User: How can a nanobody grip a surface that mixes lysines and acidic residues with a few hydrophobic side chains along a β-strand? The target is an Hsp20/alpha crystallin family protein from Betaproteobacteria.

Target: MARLMDDQPMMRIDLKEDDKQFVVTAELPGVNKEDIKVSIEGNQVSLSAEVKREKEEKDGERVLRSERYHGRVARTLLLDDSVDQAKSKARYENGVLELTLPKAQQGVSKLLEIA

Starting nanobody: QVQLVESGGGLVQAGGSLRLSCAASRRISSDYSMAWFRQAPGKEREFVAKIGLDINLLTYGDSVKGRFTISRDKGKNTVYLQMDSLKPEDTAVYYCAAIKTDEGSNDPGYYDYWGQGTQVTVSS

Reply: It has to satisfy backbone groups, cover nonpolar side chains and accommodate charges all at once. Every structure and binding outcome here comes from computation, not measurement.

With each chain numbered sequentially, the nanobody's CDR2 residues Asn56 and Leu58 form backbone hydrogen bonds with target Ile36, Val38 and Ile40. Its Ile55 and Leu57 cover hydrophobic residues, Asp54 pairs with target Lys33, and Asn106 in CDR3 rests on target Ala86.

User: What happens if the nanobody changes aspartate 54 to serine, leucine 58 to tyrosine and glycine 104 to asparagine?

Reply: Computed binding goes down sharply, and no reliable pose emerges. Serine cannot keep the salt bridge to target Lys33, tyrosine adds bulk near target Lys37 and Ser39, and asparagine enlarges a CDR3 position grazing target Ala86 and Lys87. Any could be responsible.

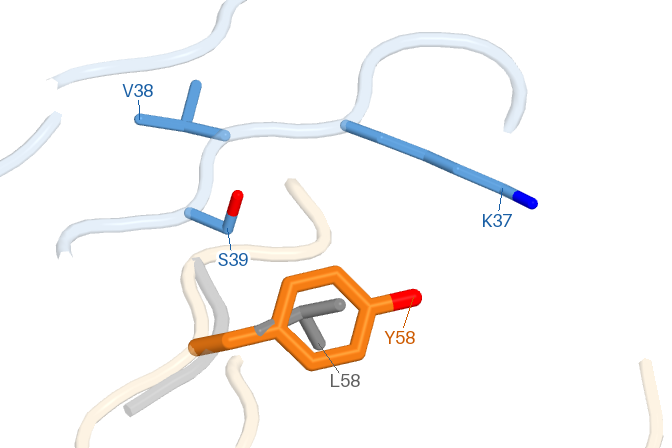
Leucine 58 to tyrosine near target Lys37, Val38 and Ser39, with the old side chain gray, the new one orange and target residues blue. Only one of the repeated predictions is pictured each time, with dashes for its possible hydrogen bonds; the description keeps to bonds found in a majority of the models.

User: And isoleucine 55 to valine, threonine 59 to aspartate and aspartate 102 to tyrosine?

Reply: This mutant is predicted to impair binding severely, leaving its placement uncertain. Ile55 normally nestles against target Lys33, Ile36, Ala90 and Tyr92, which a shorter valine may cover less well. The new charge beside target Gln85, or the ring near Lys89, could also contribute.

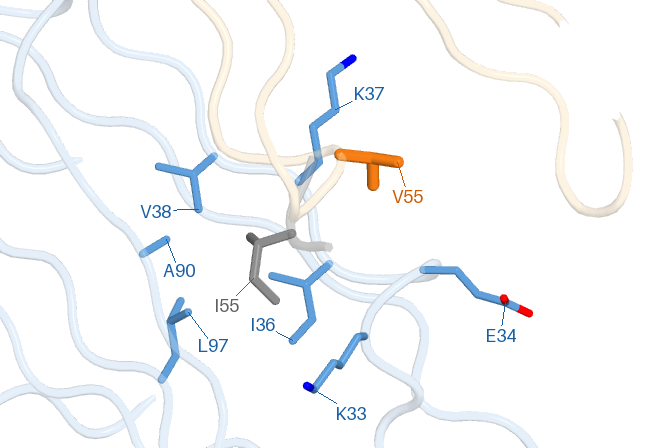
Isoleucine 55 to valine, overlaid on the earlier pose, near target Lys33, Ile36 and Ala90.

User: What about leucine 57 to phenylalanine, aspartate 102 to tyrosine and serine 105 to valine?

Reply: Computed binding goes down. Phe57 keeps leucine's contacts with target Val38, Ile40, Ser88 and Lys89 and adds Ala90, while Tyr102 and Val105 press closer to target Lys89 and Ala86. However, the nanobody loses backbone hydrogen bonds to target Ile40 and Gln85, and Ile55 leaves Lys33. The extra bulk may disturb the strand alignment.

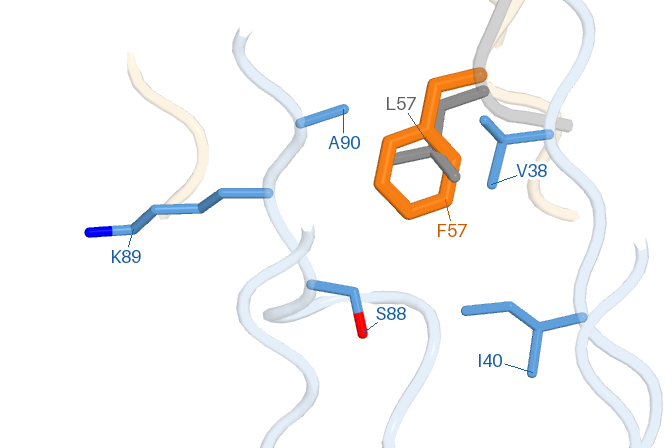
Leucine 57 to phenylalanine among target Val38, Ile40, Ser88, Lys89 and Ala90.

User: Suppose we change leucine 58 to isoleucine and aspartate 102 to glutamate.

Reply: The pair is predicted to improve binding and is carried forward in the parent sequence. Ile58 retains the backbone bonds to target Val38 and Ile40 and the packing on Lys37, though not on Ser39. Glu102, like aspartate, only brushes target Lys89. The β-branched isoleucine may favor a strand conformation, but this mutant cannot separate the two substitutions.

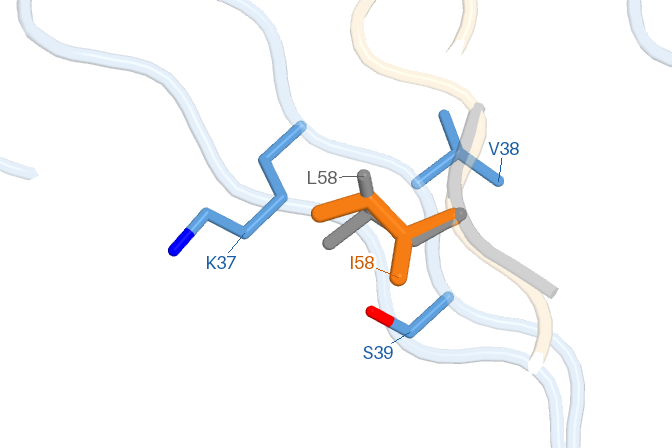
Leucine 58 to isoleucine beside target Lys37, Val38 and Ser39.

User: What do glutamate 103 to arginine and aspartate 107 to serine do?

Reply: Computed binding stays about level, so neither is kept. These CDR3 positions make no lasting target contact before or after, which may explain the tolerance. Elsewhere, Ile55 gains contact with target Leu97.

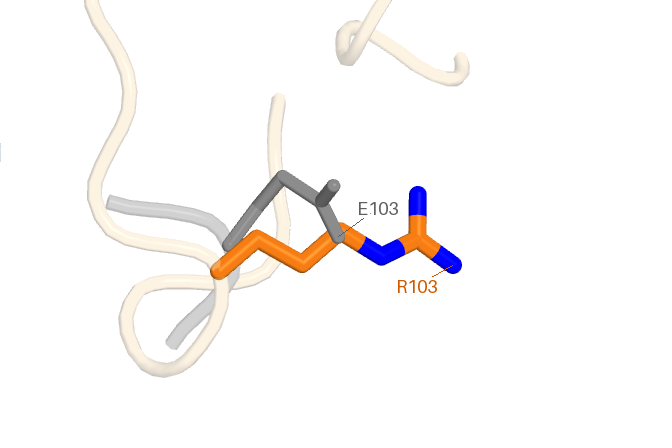
Glutamate 103 to arginine, with no target residue near enough to draw.

User: How about leucine 57 to phenylalanine, threonine 59 to tyrosine and glycine 104 to alanine?

Reply: Computed binding falls steeply, without a dependable pose. Two rings replace smaller side chains that lay against target Val38, Ile40, Lys89 and Gln85, and position 104 loses glycine's flexibility. Crowding is plausible, but its source is unresolved.

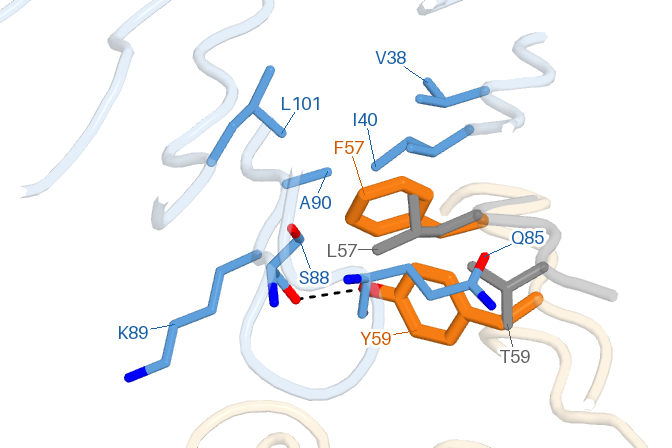
Leucine 57 to phenylalanine and threonine 59 to tyrosine near target Val38, Ile40, Gln85 and Lys89.

User: And aspartate 54 to glutamate alone?

Reply: Computed binding goes up, and Glu54 joins the parent sequence. Both acids pack against target Lys33 and form a salt bridge with it. Glutamate's extra methylene may let the charges meet with less strain on CDR2.

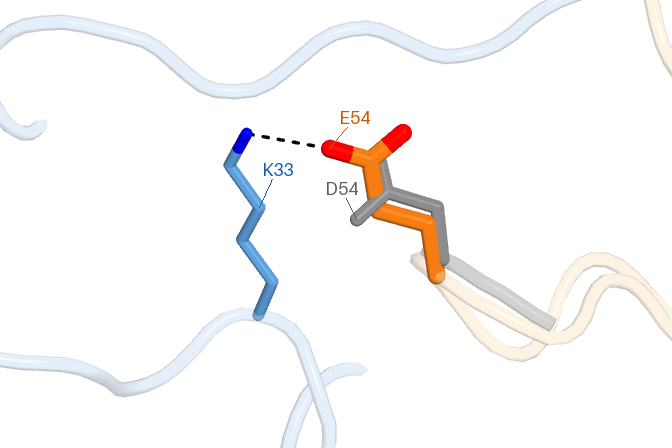
Aspartate 54 to glutamate beside target Lys33.

User: What about threonine 59 to glycine?

Reply: That substitution is predicted to impair binding. Threonine rests on target Gln85, whereas glycine only skims Gln85 and Ile40, and Leu57 loses contact with Ile40. New contacts from nanobody Lys50, Ile58 and Glu103 apparently do not compensate in this sequence.

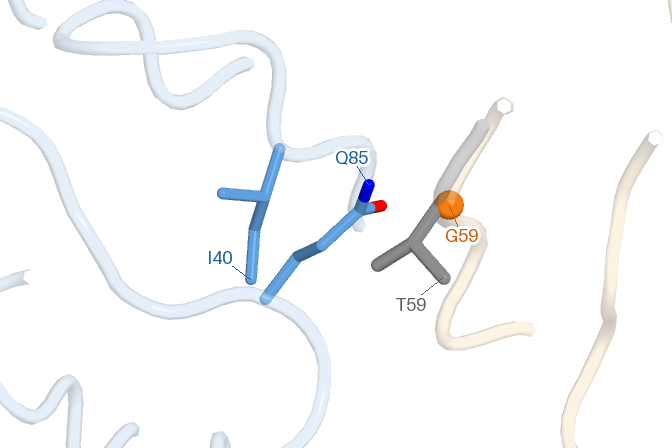
Threonine 59 to glycine near target Ile40 and Gln85.

User: Does glutamate 103 to lysine matter?

Reply: Computed binding is essentially unchanged, and the parent sequence stands. Neither side chain holds a steady target contact, so the reversed charge presumably faces mostly solvent.

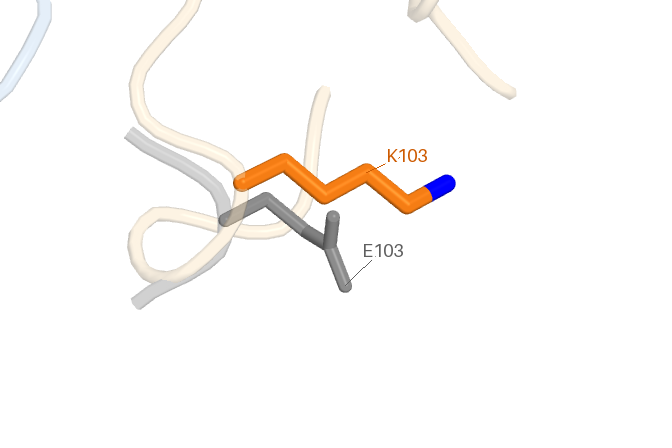
Glutamate 103 to lysine, with no target residue in drawing range.

User: What of isoleucine 58 to threonine, threonine 59 to glutamine and serine 105 to aspartate?

Reply: A large drop in computed binding follows, with no trustworthy pose. Threonine is also β-branched but offers less nonpolar surface to target Lys37. Glutamine lengthens the side chain facing target Gln85, and aspartate brings charge near Ala86. Their effects cannot be disentangled.

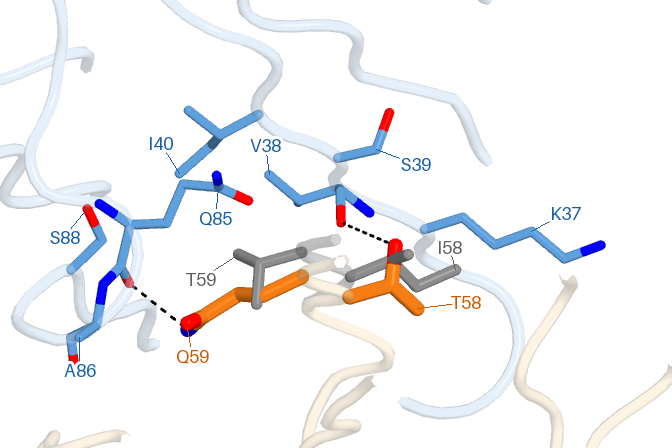
Isoleucine 58 to threonine and threonine 59 to glutamine near target Lys37, Ser39, Ile40 and Gln85.

User: And glutamate 54 back to aspartate, with serine 105 to glycine?

Reply: Computed binding goes down. Asp54 still pairs with target Lys33, and Gly105 gains a backbone hydrogen bond to target Ala86, which serine only grazes. The decline fits the earlier preference for glutamate, although glycine's share is unknown.

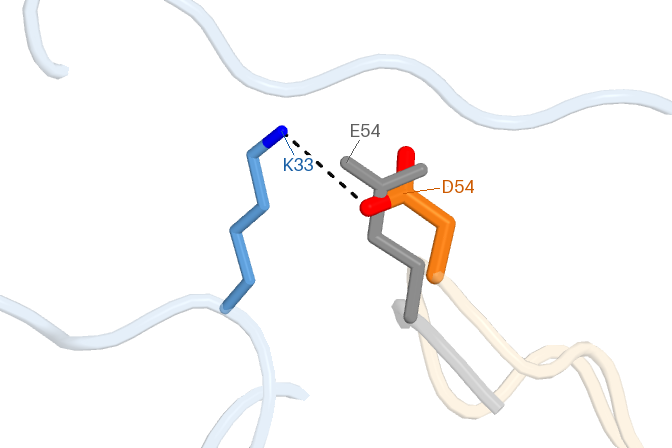
Glutamate 54 to aspartate beside target Lys33.

User: What happens with glutamate 54 to glutamine, glutamate 102 to phenylalanine and glycine 104 to alanine?

Reply: Together they are predicted to impair binding greatly, and the pose becomes uncertain. Glutamine matches glutamate's length but cannot form the salt bridge to target Lys33. A second negative charge disappears near target Lys89, and Gly104 changes too, so charge loss is only one possible cause.

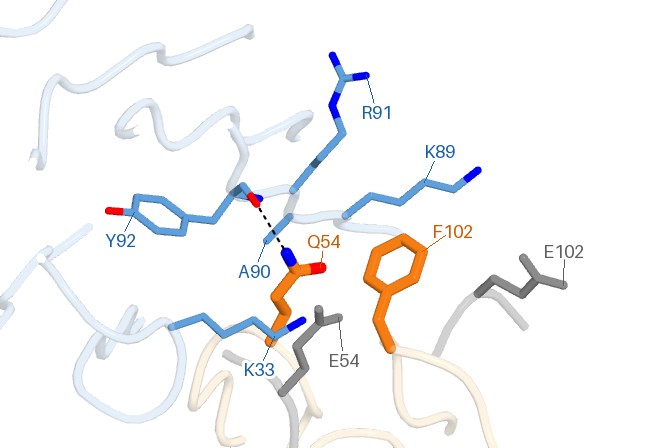
Glutamate 54 to glutamine and glutamate 102 to phenylalanine near target Lys33, Lys89 and Arg91.

User: And threonine 59 to valine, glutamate 102 to arginine and glycine 104 to isoleucine?

Reply: Computed binding drops heavily, with no well-defined complex. Valine keeps threonine's shape beside target Gln85 but lacks its hydroxyl. Arginine might repel target Lys89, and isoleucine might crowd target Ala86 and Lys87.

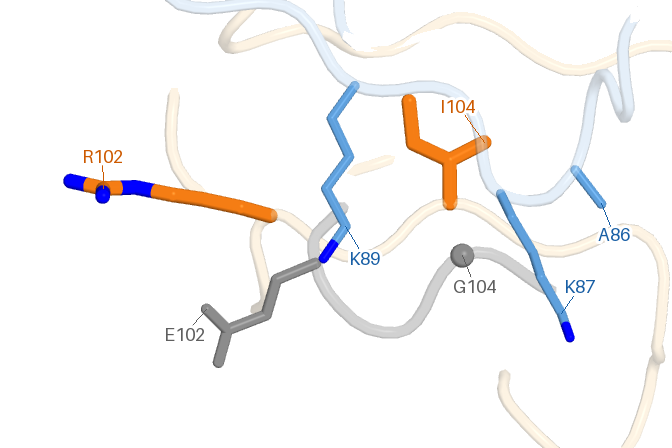
Glutamate 102 to arginine and glycine 104 to isoleucine, overlaid on the earlier pose, near target Ala86, Lys87 and Lys89.

User: What about threonine 59 to glycine, glutamate 103 to lysine and serine 105 to threonine?

Reply: Computed binding goes up substantially, and all three enter the parent sequence. Gly59 only skims target Ile40 and Gln85, Lys103 has no steady partner, and Thr105 brushes target Ala86 as serine does. Elsewhere, Ile55 gains packing on target Lys33, Ile58 on Ser39 and Tyr60 on Glu41, while Tyr60 loses its backbone bond to Gln85.

Alone, Gly59 lowers computed binding and Lys103 is neutral, so the gain seems to need Thr105 or the combination. CDR2 may settle differently along the target strand, but the contacts do not fully explain it.

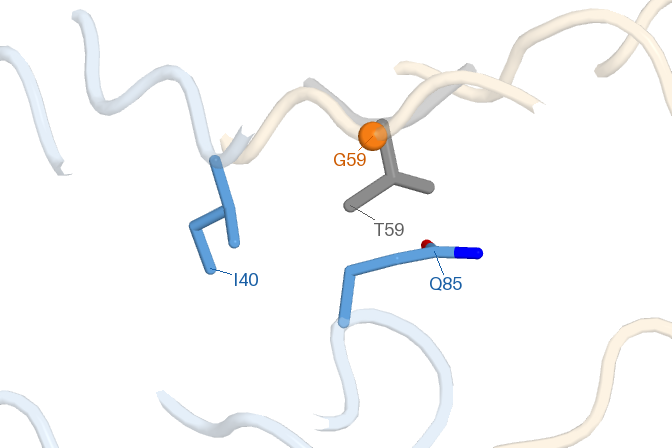
Threonine 59 to glycine near target Ile40 and Gln85.

User: What do glutamate 54 to leucine and glycine 104 to glutamine do?

Reply: They are predicted to impair binding severely, and no convincing pose remains. Leucine could touch the hydrocarbon stem of target Lys33 but cannot pair with its charge. Glutamine adds a long side chain near target Ala86 and Lys87. Either could be costly.

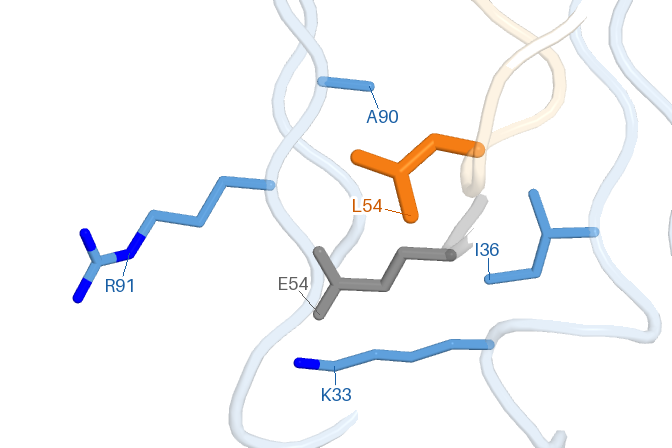
Glutamate 54 to leucine, overlaid on the earlier pose, near target Lys33, Ile36, Ala90 and Arg91.

User: And glutamate 54 to glutamine with glycine 104 to tryptophan?

Reply: Computed binding plunges, again without a reliable pose. The salt bridge to target Lys33 is no longer possible, and a large ring replaces glycine beside target Ala86 and Lys87. The two effects remain confounded.

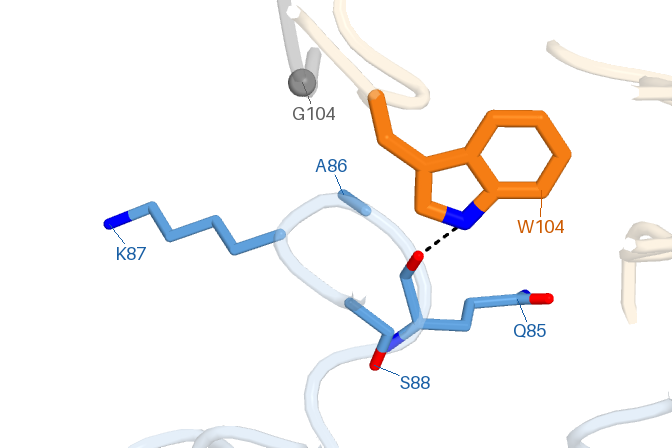
Glycine 104 to tryptophan near target Gln85, Ala86, Lys87 and Ser88.

User: What does glycine 104 to asparagine do by itself?

Reply: It sends computed binding far down. Where glycine only grazes target Ala86 and Lys87, asparagine hydrogen-bonds to the backbone of target Ser88, and nanobody Lys50 and Tyr60 gain bonds to Gln85. These added contacts do not explain the loss. CDR3 may need glycine's small size or backbone freedom, which would fit the steep predicted decline of every mutant replacing it.

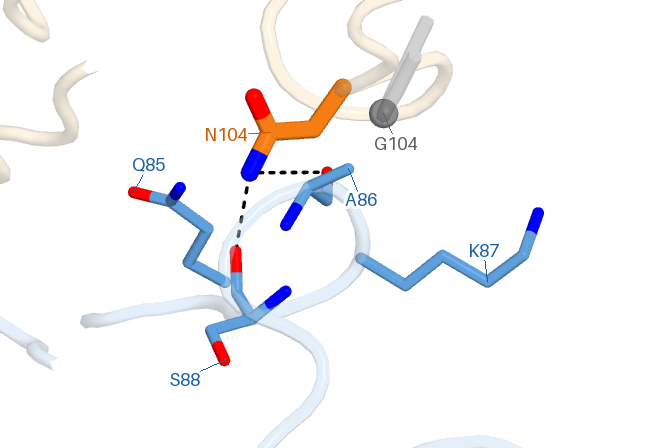
Glycine 104 to asparagine near target Gln85, Ala86, Lys87 and Ser88.

User: And isoleucine 58 back to leucine?

Reply: The reversal is predicted to impair binding. Leucine keeps both backbone bonds and the packing on target Lys37 and Ser39, even adding Val38. This isolates a preference for isoleucine, perhaps because its shape better supports the paired strand.

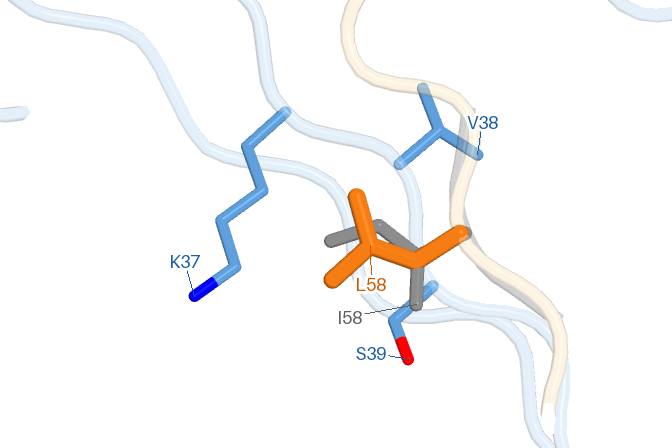
Isoleucine 58 to leucine beside target Lys37, Val38 and Ser39.

User: What about lysine 50 to asparagine, leucine 57 to isoleucine and asparagine 106 to methionine?

Reply: Computed binding goes down sharply, and the pose is unresolved. In the parent sequence, Lys50 lightly touches target Gln85 and Ala86, Leu57 packs against Val38 and Lys89, and Asn106 rests on Ala86. Altered branching at 57 or lost polar character at 106 might matter, but no substitution is isolated.

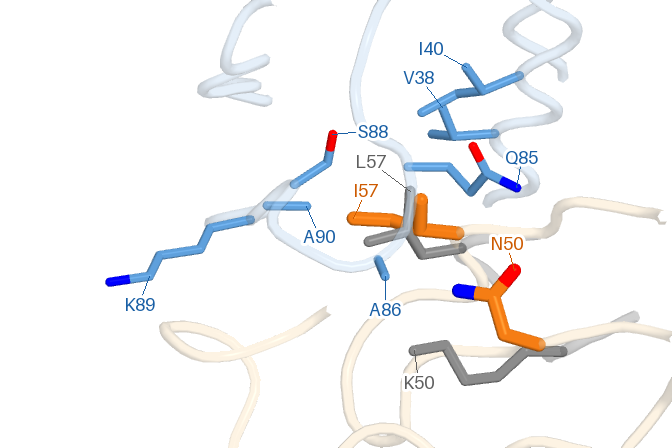
Leucine 57 to isoleucine and lysine 50 to asparagine near target Val38, Gln85, Ala86 and Lys89.

User: Which design comes out best overall?

Reply: The current parent sequence, carrying Glu54, Ile58, Gly59, Glu102, Lys103 and Thr105. It is predicted to bind far better than the start, with a confidently modelled interface.

Final nanobody: QVQLVESGGGLVQAGGSLRLSCAASRRISSDYSMAWFRQAPGKEREFVAKIGLEINLIGYGDSVKGRFTISRDKGKNTVYLQMDSLKPEDTAVYYCAAIKTEKGTNDPGYYDYWGQGTQVTVSS

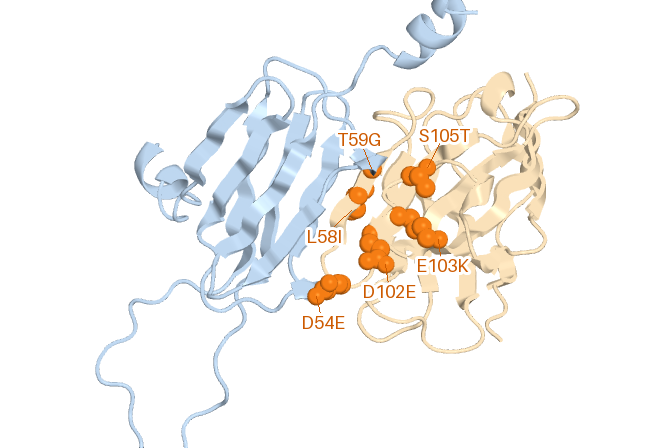
The whole final complex, with the target pale blue, the nanobody pale orange and side chains differing from the start as orange spheres.

User: So what does this target want from a binder?

Reply: The predictions favor a CDR2 that pairs with the target strand, with Asn56 and Ile58 bonding to the backbone of target Ile36, Val38 and Ile40. They prefer isoleucine over leucine at 58, and glutamate over aspartate at 54 opposite target Lys33. Aliphatic Ile55 and Leu57 cover the patch around target Ile36, Val38, Ala90 and Tyr92, though neither is varied alone. Around this core, nanobody Phe47 meets target Gln85, Tyr60 and Lys65 meet Glu41, Lys74 pairs with Asp35, and Asn106 rests on Ala86.

They also favor keeping Gly104, and using Gly59 in company with Lys103 and Thr105, while position 103 tolerates either charge. They argue against a side chain at 104 and, less certainly because other substitutions are involved, against a neutral residue at 54 or an aromatic one at 57. Extra contacts alone do not ensure better computed binding at this site.